The starting design is a 93-residue minibinder that lays a β-sheet and its loops across helices and loops of its target, a RidA family protein.

Target sequence: MRRLIGSGAPWEAQVGYSRAVRVGNVVQVAGTTATVNGAVVGVNDAYEQTRVALEIIRAALEDAGARLEDVVRTRMFVTDIARWEEVGRAHGEVFGDIRPAATMVQVAGLIDPAHLVEIEAEAIVS

Starting binder: KLKLGETIKKKYNGAQFTLDLNSQGYYRVVLLARKNKEKAKEVFEILKKEFKEYIDEELSYFVLGRPVFYVKDEEIAKKLFERLVELFKKIVK

Modelled complex:
């Protein structure tokens, strides 16, 4: 069974994507930034943007019938890899006992210049 | 004195309260109350008004049961943190 989890964001329909997609026990959570009501929060604060993005991911997982404990993979796309410790600290506070396979890489840019990090996640529900 | 990388934490009924210092010199005062999002929003609005002179209103926000206040002054941040804990406990009772 394939389920589409939406957030109500207008871009989902226009671009053709979902907040998350669940197929059987696998949940794929779309790339997520610290965007709240169309605005970036945690401006210039890579730790905070990571915390917000992860909280949005957690909510999407719950809407898909999963939990943070089910996460097996994260990918973190950052605009300044020199700030990896800020991003890593936030990730570690959320996942310290869960320890998913993780990737962090620098990208040339994200959609909004104020985005410092974008995160995608994969969960497997047992 | 709070150093970069240090976090003051408290917990109450599944809610978490933190105070830390970011790399830009702001103190972040945060509540995470996933099970009481509406009451967390109420607390956010009350304290935003009460501490209006001290918080950075452009940086401070609320998302998914998580009020976040940015304050430059450490002593004010500590007062706001204690006030946040007290008020949330009272409202959630």
């Amino acid at each position: 069974m394939r389920r589409l989890i939406g957030s109500g964001a207008p871009w989902e329909a226009q671009v053709g994507y979902s907040r998350a997609v669940r197929v059987g026990n696998v949940v794929q959570v779309a790339g997520t930034t610290a965007t709240v009501n169309g605005a970036v929060v945690g401006v210039n604060d890579a730790y905070e943007q990571t915390r917000v993005a992860l909280e949005i991911i957690r909510a999407a997982l719950e809407d898909a019938g999963a939990r943070l404990e089910d996460v097996v993979r994260t990918r973190m796309f950052v605009t300044d890899i020199a700030r990896w410790e800020e991003v890593g600290r936030a990730h570690g506070e959320v996942f310290g006992d869960i320890r998913p396979a993780a990737t962090m890489v620098q990208v040339a840019g994200l959609i909004d210049p104020a985005h410092l990090v974008e995160i995608e996640a994969e969960a497997i529900v047992s | 004195k709070l150093k970069l990388g240090e976090t003051i934490k408290k917990k109450y009924n599944g809610a978490q309260f933190t105070l830390d210092l970011n790399s830009q010199g702001y103190y972040r005062v945060v509540l995470l109350a996933r099970k009481n999002k509406e009451k967390a929003k109420e607390v956010f609005e009350i304290l935003k008004k009460e501490f209006k002179e001290y918080i950075d209103e452009e940086l401070s926000y609320f998302v998914l049961g998580r009020p976040v206040f940015y304050v430059k002054d450490e002593e004010i941040a500590k007062k706001l943190f204690e006030r946040l804990v007290e008020l949330f406990k009272k409202i959630v009772k």

Binder Tyr61, Val63 and Leu64 cover a nonpolar patch that includes target Val36, Val41, Val52 and Ile56. Binder Asn22, Arg28 and Tyr70 converge on target Asp45, while binder Asp20, Arg34 and Arg66 form salt bridges with target Arg89, Glu55 and Glu48, respectively.

All structures and effects described here are computed, and none is measured in a laboratory. Each candidate carries mutations in the binder and is compared with the parent sequence, the best design so far.

## Candidate 1: Arg34→Tyr + Tyr70→His

Loop residue Arg34 pairs with target Glu55 near target Arg58, and strand residue Tyr70 hydrogen-bonds to target Asp45. Introduced into the parent sequence, these mutations produce a large loss in predicted binding. The candidate cannot be placed reliably on the target. Disrupting contacts with both carboxylates is a plausible cause, though the mutations cannot be judged separately.

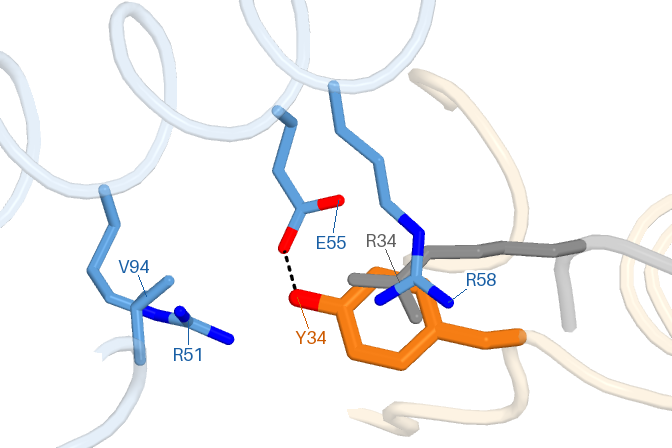
Arg34→Tyr beside target Arg51, Glu55 and Arg58, with the old side chain gray, the new one orange and target residues blue. Only one of the repeated predictions is pictured each time, with dashes for its possible hydrogen bonds; a bond that most other predictions lack is treated as absent in the text.

## Candidate 2: Gly5→Asn + Arg34→Trp

Gly5 lies in a loop without a lasting target contact, whereas Arg34 supplies the bridge to target Glu55. With this pair, predicted binding weakens sharply. No dependable pose emerges. Tryptophan cannot form a salt bridge, which may explain the loss, but replacing the flexible glycine could also matter.

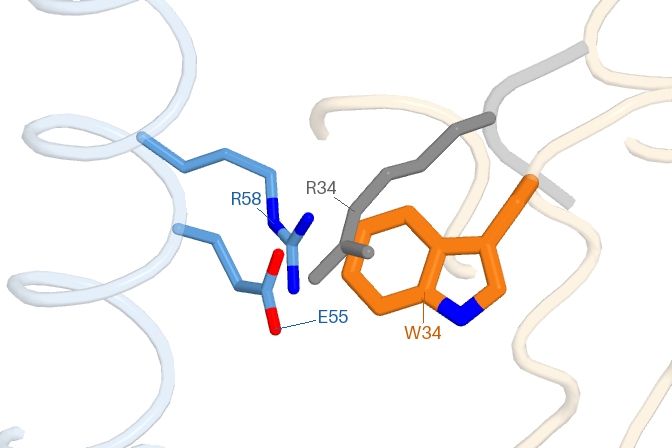
Arg34→Trp beside target Glu55 and Arg58.

## Candidate 3: Leu59→Phe + Tyr61→Trp

Loop residue Leu59 touches target Val43. Tyr61, on a strand, rests against target Val41 and Val52 and hydrogen-bonds to target Glu48. Given both mutations, modelled binding drops steeply. The binder's position becomes uncertain, perhaps because the larger rings fit poorly or the tyrosine hydroxyl is missing.

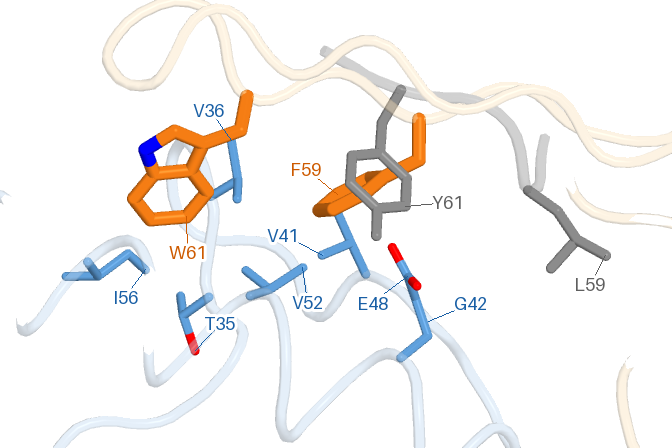
Leu59→Phe + Tyr61→Trp overlaid on the parent pose, near target Val41, Glu48 and Val52.

## Candidate 4: Gly5→Gln + Val63→Trp

Gly5 has no regular partner on the target, while strand residue Val63 nestles against target Val36 and Val52. With these mutations, predicted affinity falls greatly. No convincing complex results. An indole is probably too large for the valine's space, although the glutamine's effect is not isolated.

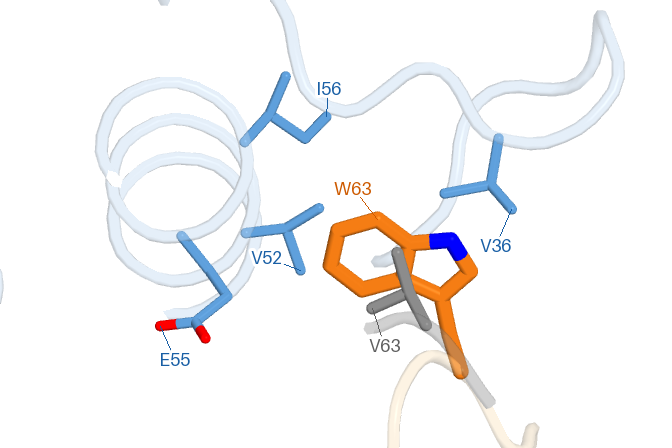
Val63→Trp among target Val36, Val52, Glu55 and Ile56.

## Candidate 5: Pro67→Ala

Pro67 shares a strand with binder Arg66 and Tyr70 but makes no sustained target contact. Introducing alanine produces a large gain in predicted binding, and this candidate becomes the parent sequence. Ala67 does not engage the target either, but neighbouring binder Val68 now meets target Glu48. Proline restricts the backbone and lacks an amide hydrogen, so its removal may let the strand settle more favorably.

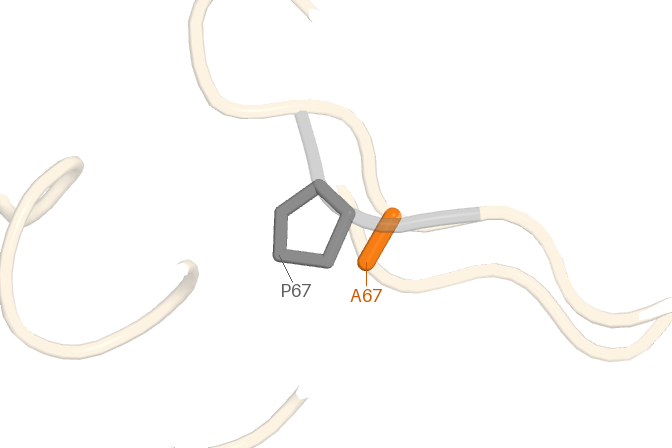
Pro67→Ala, with no target residue close enough to draw.

## Candidate 6: Arg28→Met + Tyr61→Arg

Strand residue Arg28 forms a salt bridge with target Asp45 and leans on target Tyr47 and Glu48. Tyr61 contacts target Val41, Val52 and Glu48. With both replaced, computed binding weakens severely. The pose is unresolved. The pair removes an ion pair and brings charge toward nonpolar surface, and either could be costly.

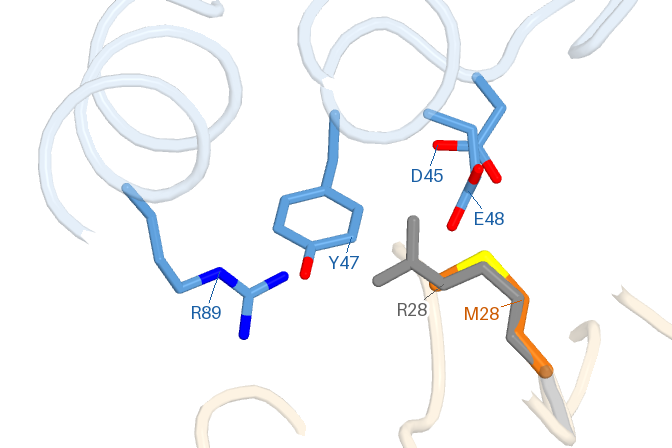
Arg28→Met overlaid on the parent pose, near target Asp45, Tyr47, Glu48 and Arg89.

## Candidate 7: Tyr70→Asn

Tyr70 both rests against target Asp45 and hydrogen-bonds to it. Given asparagine here, predicted binding drops. Asn70 holds no target contact, and binder Arg28 loses its packing against target Asp45 and Glu48, though binder Tyr61 gains packing against that glutamate. Asparagine appears too short to take over the hydrogen bond.

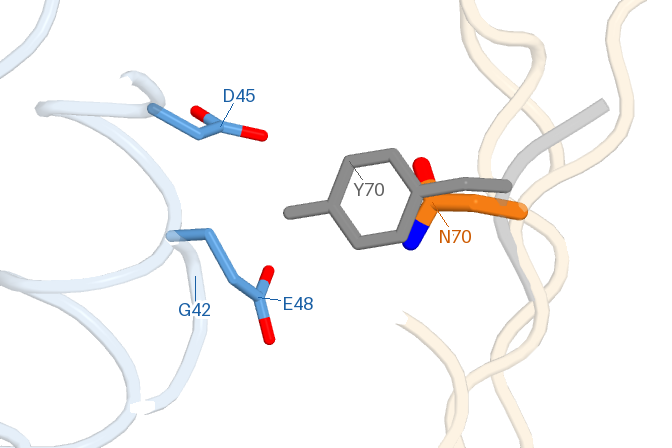
Tyr70→Asn near target Gly42, Asp45 and Glu48.

## Candidate 8: Lys78→Arg

Lys78 sits on a helix and has no persistent target contact. With arginine, predicted affinity stays about where it was, and the parent sequence is kept. Arg78 likewise finds no partner, so a swap that preserves charge probably alters little.

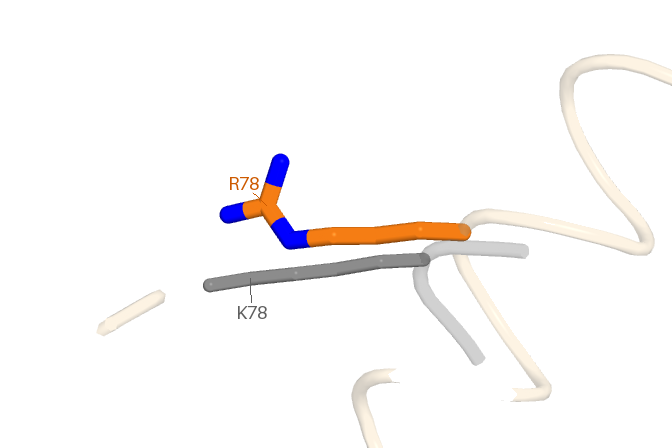
Lys78→Arg, with no target residue within drawing range.

## Candidate 9: Ser23→Asn + Leu64→Lys

Both positions are in loops: Ser23 grazes target Arg83 and Glu86, and Leu64 lies against target Glu55 and Ile56. Introduced together, the mutations produce a large loss in expected binding. There is no trustworthy pose, and this pair alone cannot show which change is responsible.

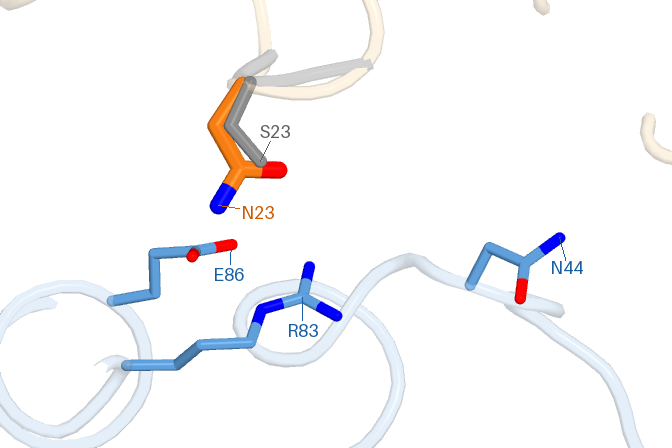
Ser23→Asn overlaid on the parent pose, near target Asn44, Arg83 and Glu86.

## Candidate 10: Leu64→Lys

Here only the leucine covering target Glu55 and Ile56 changes. With lysine, predicted binding weakens drastically. The binder again lacks a reliable placement, so this mutation suffices without Ser23→Asn. Despite the nearby glutamate, the site seems to need a hydrophobic side chain against target Ile56.

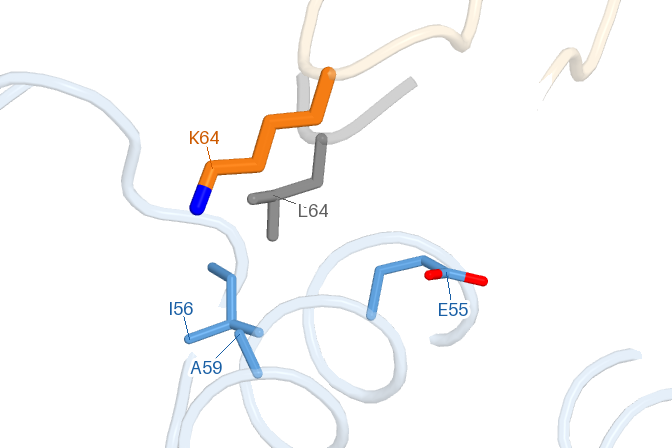
Leu64→Lys beside target Glu55, Ile56 and Ala59.

## Candidate 11: Arg28→Asn

Arg28 spans target Asp45, Tyr47 and Glu48, close to the like charge of target Arg89. Given this mutation, modelled binding drops. Asn28 hydrogen-bonds to target Asp45, but the salt bridge and broader packing disappear, as does binder Tyr70's packing against that aspartate. Arginine's reach and charge apparently outweigh any repulsion.

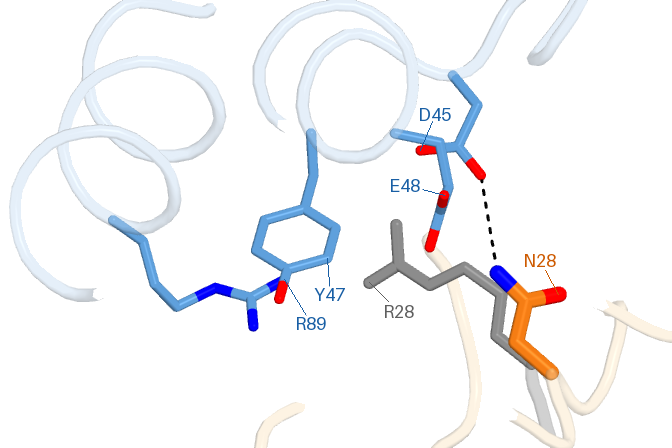
Arg28→Asn near target Asp45, Tyr47, Glu48 and Arg89.

## Candidate 12: Asp20→Thr

Strand residue Asp20 pairs with target Arg89. With threonine, computed affinity falls sharply. Thr20 has no stable partner, and binder Arg28 loses packing against target Asp45. New contacts, a bridge from binder Arg28 to target Glu48 and packing of binder Leu59 against target Val43, do not compensate. The aspartate may serve both as an ion-pair partner and as a buffer between target Arg89 and binder Arg28.

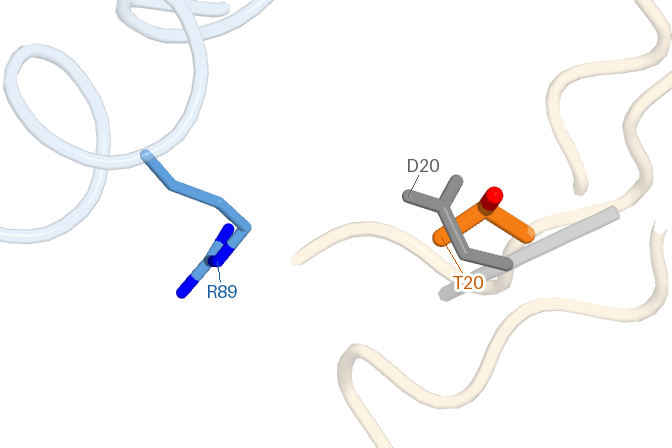
Asp20→Thr beside target Arg89.

## Candidate 13: Leu32→Phe

Strand residue Leu32 only brushes target Arg51 and Glu55. Introduced into the parent sequence, phenylalanine produces a gain in predicted binding and is carried forward. Phe32 rests against target Glu55, and binder Leu59 and Tyr61 pick up target Val43 and Gly42, respectively, although binder Arg28 loses packing against target Glu48. The larger ring probably fills space that leucine leaves open.

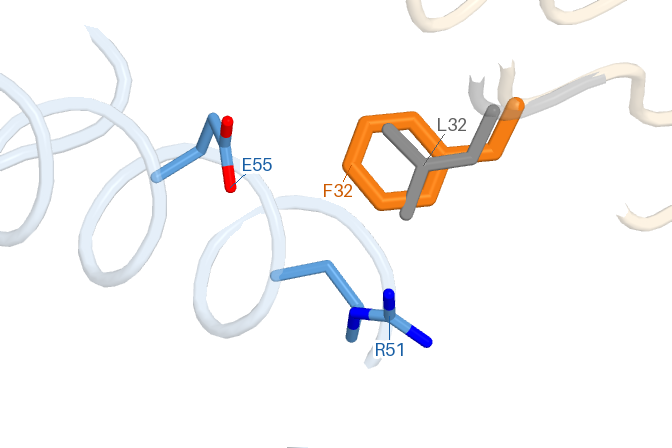
Leu32→Phe beside target Arg51 and Glu55.

## Candidate 14: Tyr61→Lys

Tyr61 now touches target Val41, Gly42, Glu48 and Val52, hydrogen-bonding to the glutamate. With lysine, predicted binding weakens greatly. No credible pose remains. A possible charge pair with target Glu48 seems a poor substitute for a ring that covers nonpolar surface while presenting a hydroxyl.

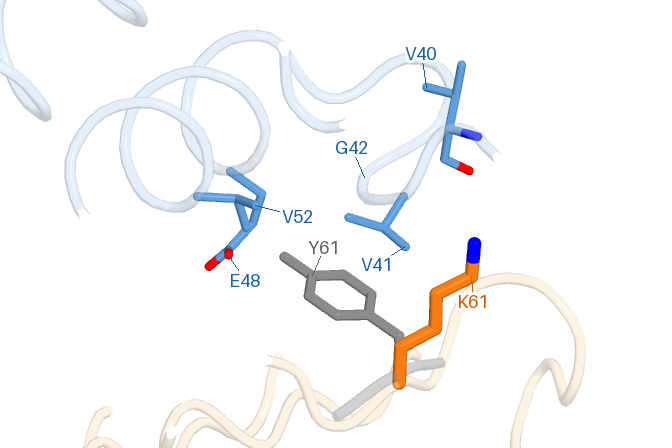
Tyr61→Lys overlaid on the parent pose, near target Val41, Gly42, Glu48 and Val52.

## Candidate 15: Asp20→Phe + Tyr70→Phe

Asp20 bridges to target Arg89, and Tyr70 hydrogen-bonds to target Asp45. Given phenylalanine at both, expected binding drops steeply. The complex is poorly defined, and phenylalanine can supply neither polar interaction. Candidate 12 suggests that losing the aspartate could suffice, so the value of the hydroxyl alone remains unknown.

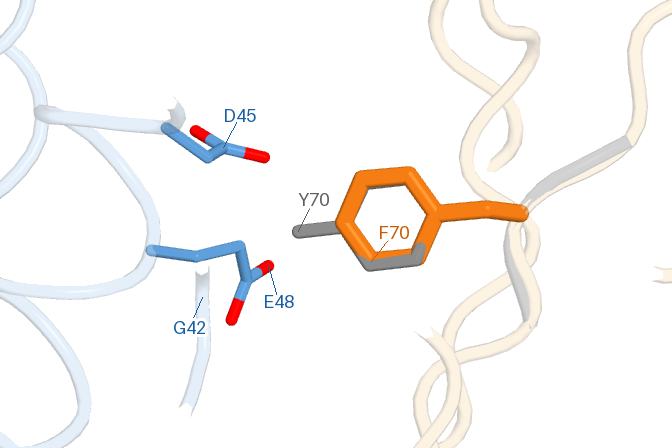
Tyr70→Phe overlaid on the parent pose, near target Gly42, Asp45 and Glu48.

## Candidate 16: Gln24→Asn

Loop residue Gln24 lies against target Asn44. With the shorter amide, predicted affinity is essentially unchanged, and the parent sequence stands. Asn24 only skims target Val43 and Asn44, while binder Ser23 gains a hydrogen bond to target Arg83 and binder Arg28 regains packing against target Glu48. These small shifts may cancel.

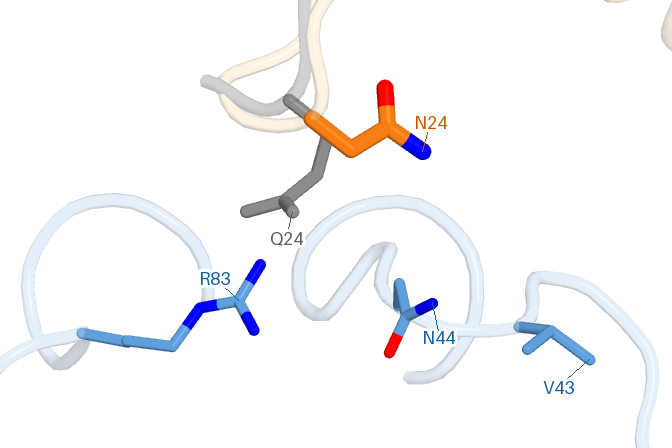
Gln24→Asn near target Val43, Asn44 and Arg83.

## Candidate 17: Ser60→Asn + Phe81→Tyr

Neither Ser60, in a loop, nor Phe81, in a helix, keeps contact with the target. Introduced together, the mutations produce a gain in predicted binding, and both are retained. Neither new side chain engages the target, and binder Leu59 loses its contact with target Val43. The contacts do not explain the gain, and neither mutation can be credited alone.

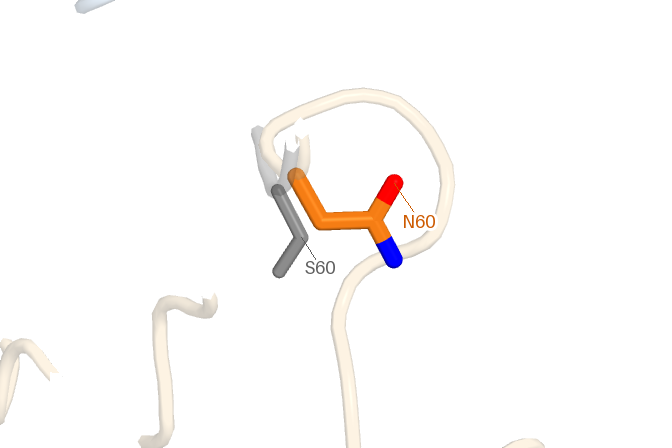
Ser60→Asn, with no target residue near enough to show.

## The resulting design

Candidate 17 is the best overall, combining Leu32→Phe + Ser60→Asn + Pro67→Ala + Phe81→Tyr. Its interface is modelled with confidence, and its predicted binding is far better than that of the starting design.

Final binder: KLKLGETIKKKYNGAQFTLDLNSQGYYRVVLFARKNKEKAKEVFEILKKEFKEYIDEELNYFVLGRAVFYVKDEEIAKKLYERLVELFKKIVK

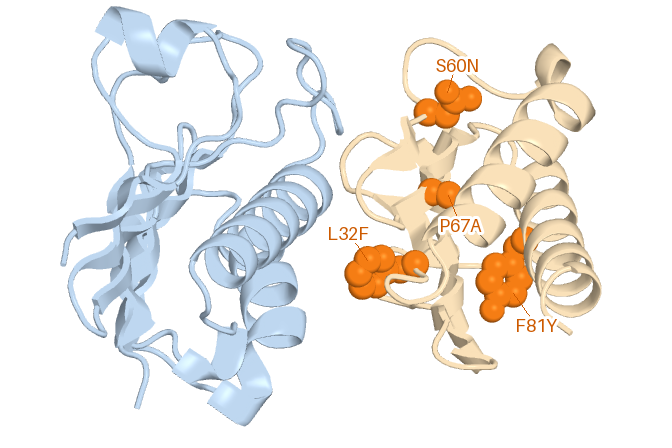
The final complex, with the target pale blue, the binder pale orange and side chains that differ from the start as orange spheres.

The predictions favor a close-fitting nonpolar center: binder Tyr61 over target Val41 and Val52 with its hydroxyl on target Glu48, a compact residue such as valine at binder position 63, and a hydrophobic one at 64 against target Ile56. They also favor phenylalanine at binder position 32, against target Glu55, and alanine over proline in the strand at 67.

Around this center, they favor complementary polar groups with enough reach: binder Asp20 for target Arg89, binder Arg28 and Tyr70 for target Asp45, and probably binder Arg34 for target Glu55. They argue against lysine at binder positions 61 and 64, a short amide at 28 or 70, and loss of the negative charge at 20. New bulky aromatics at binder positions 34, 59, 61 and 63 also look unfavorable, although that evidence comes only from paired mutations.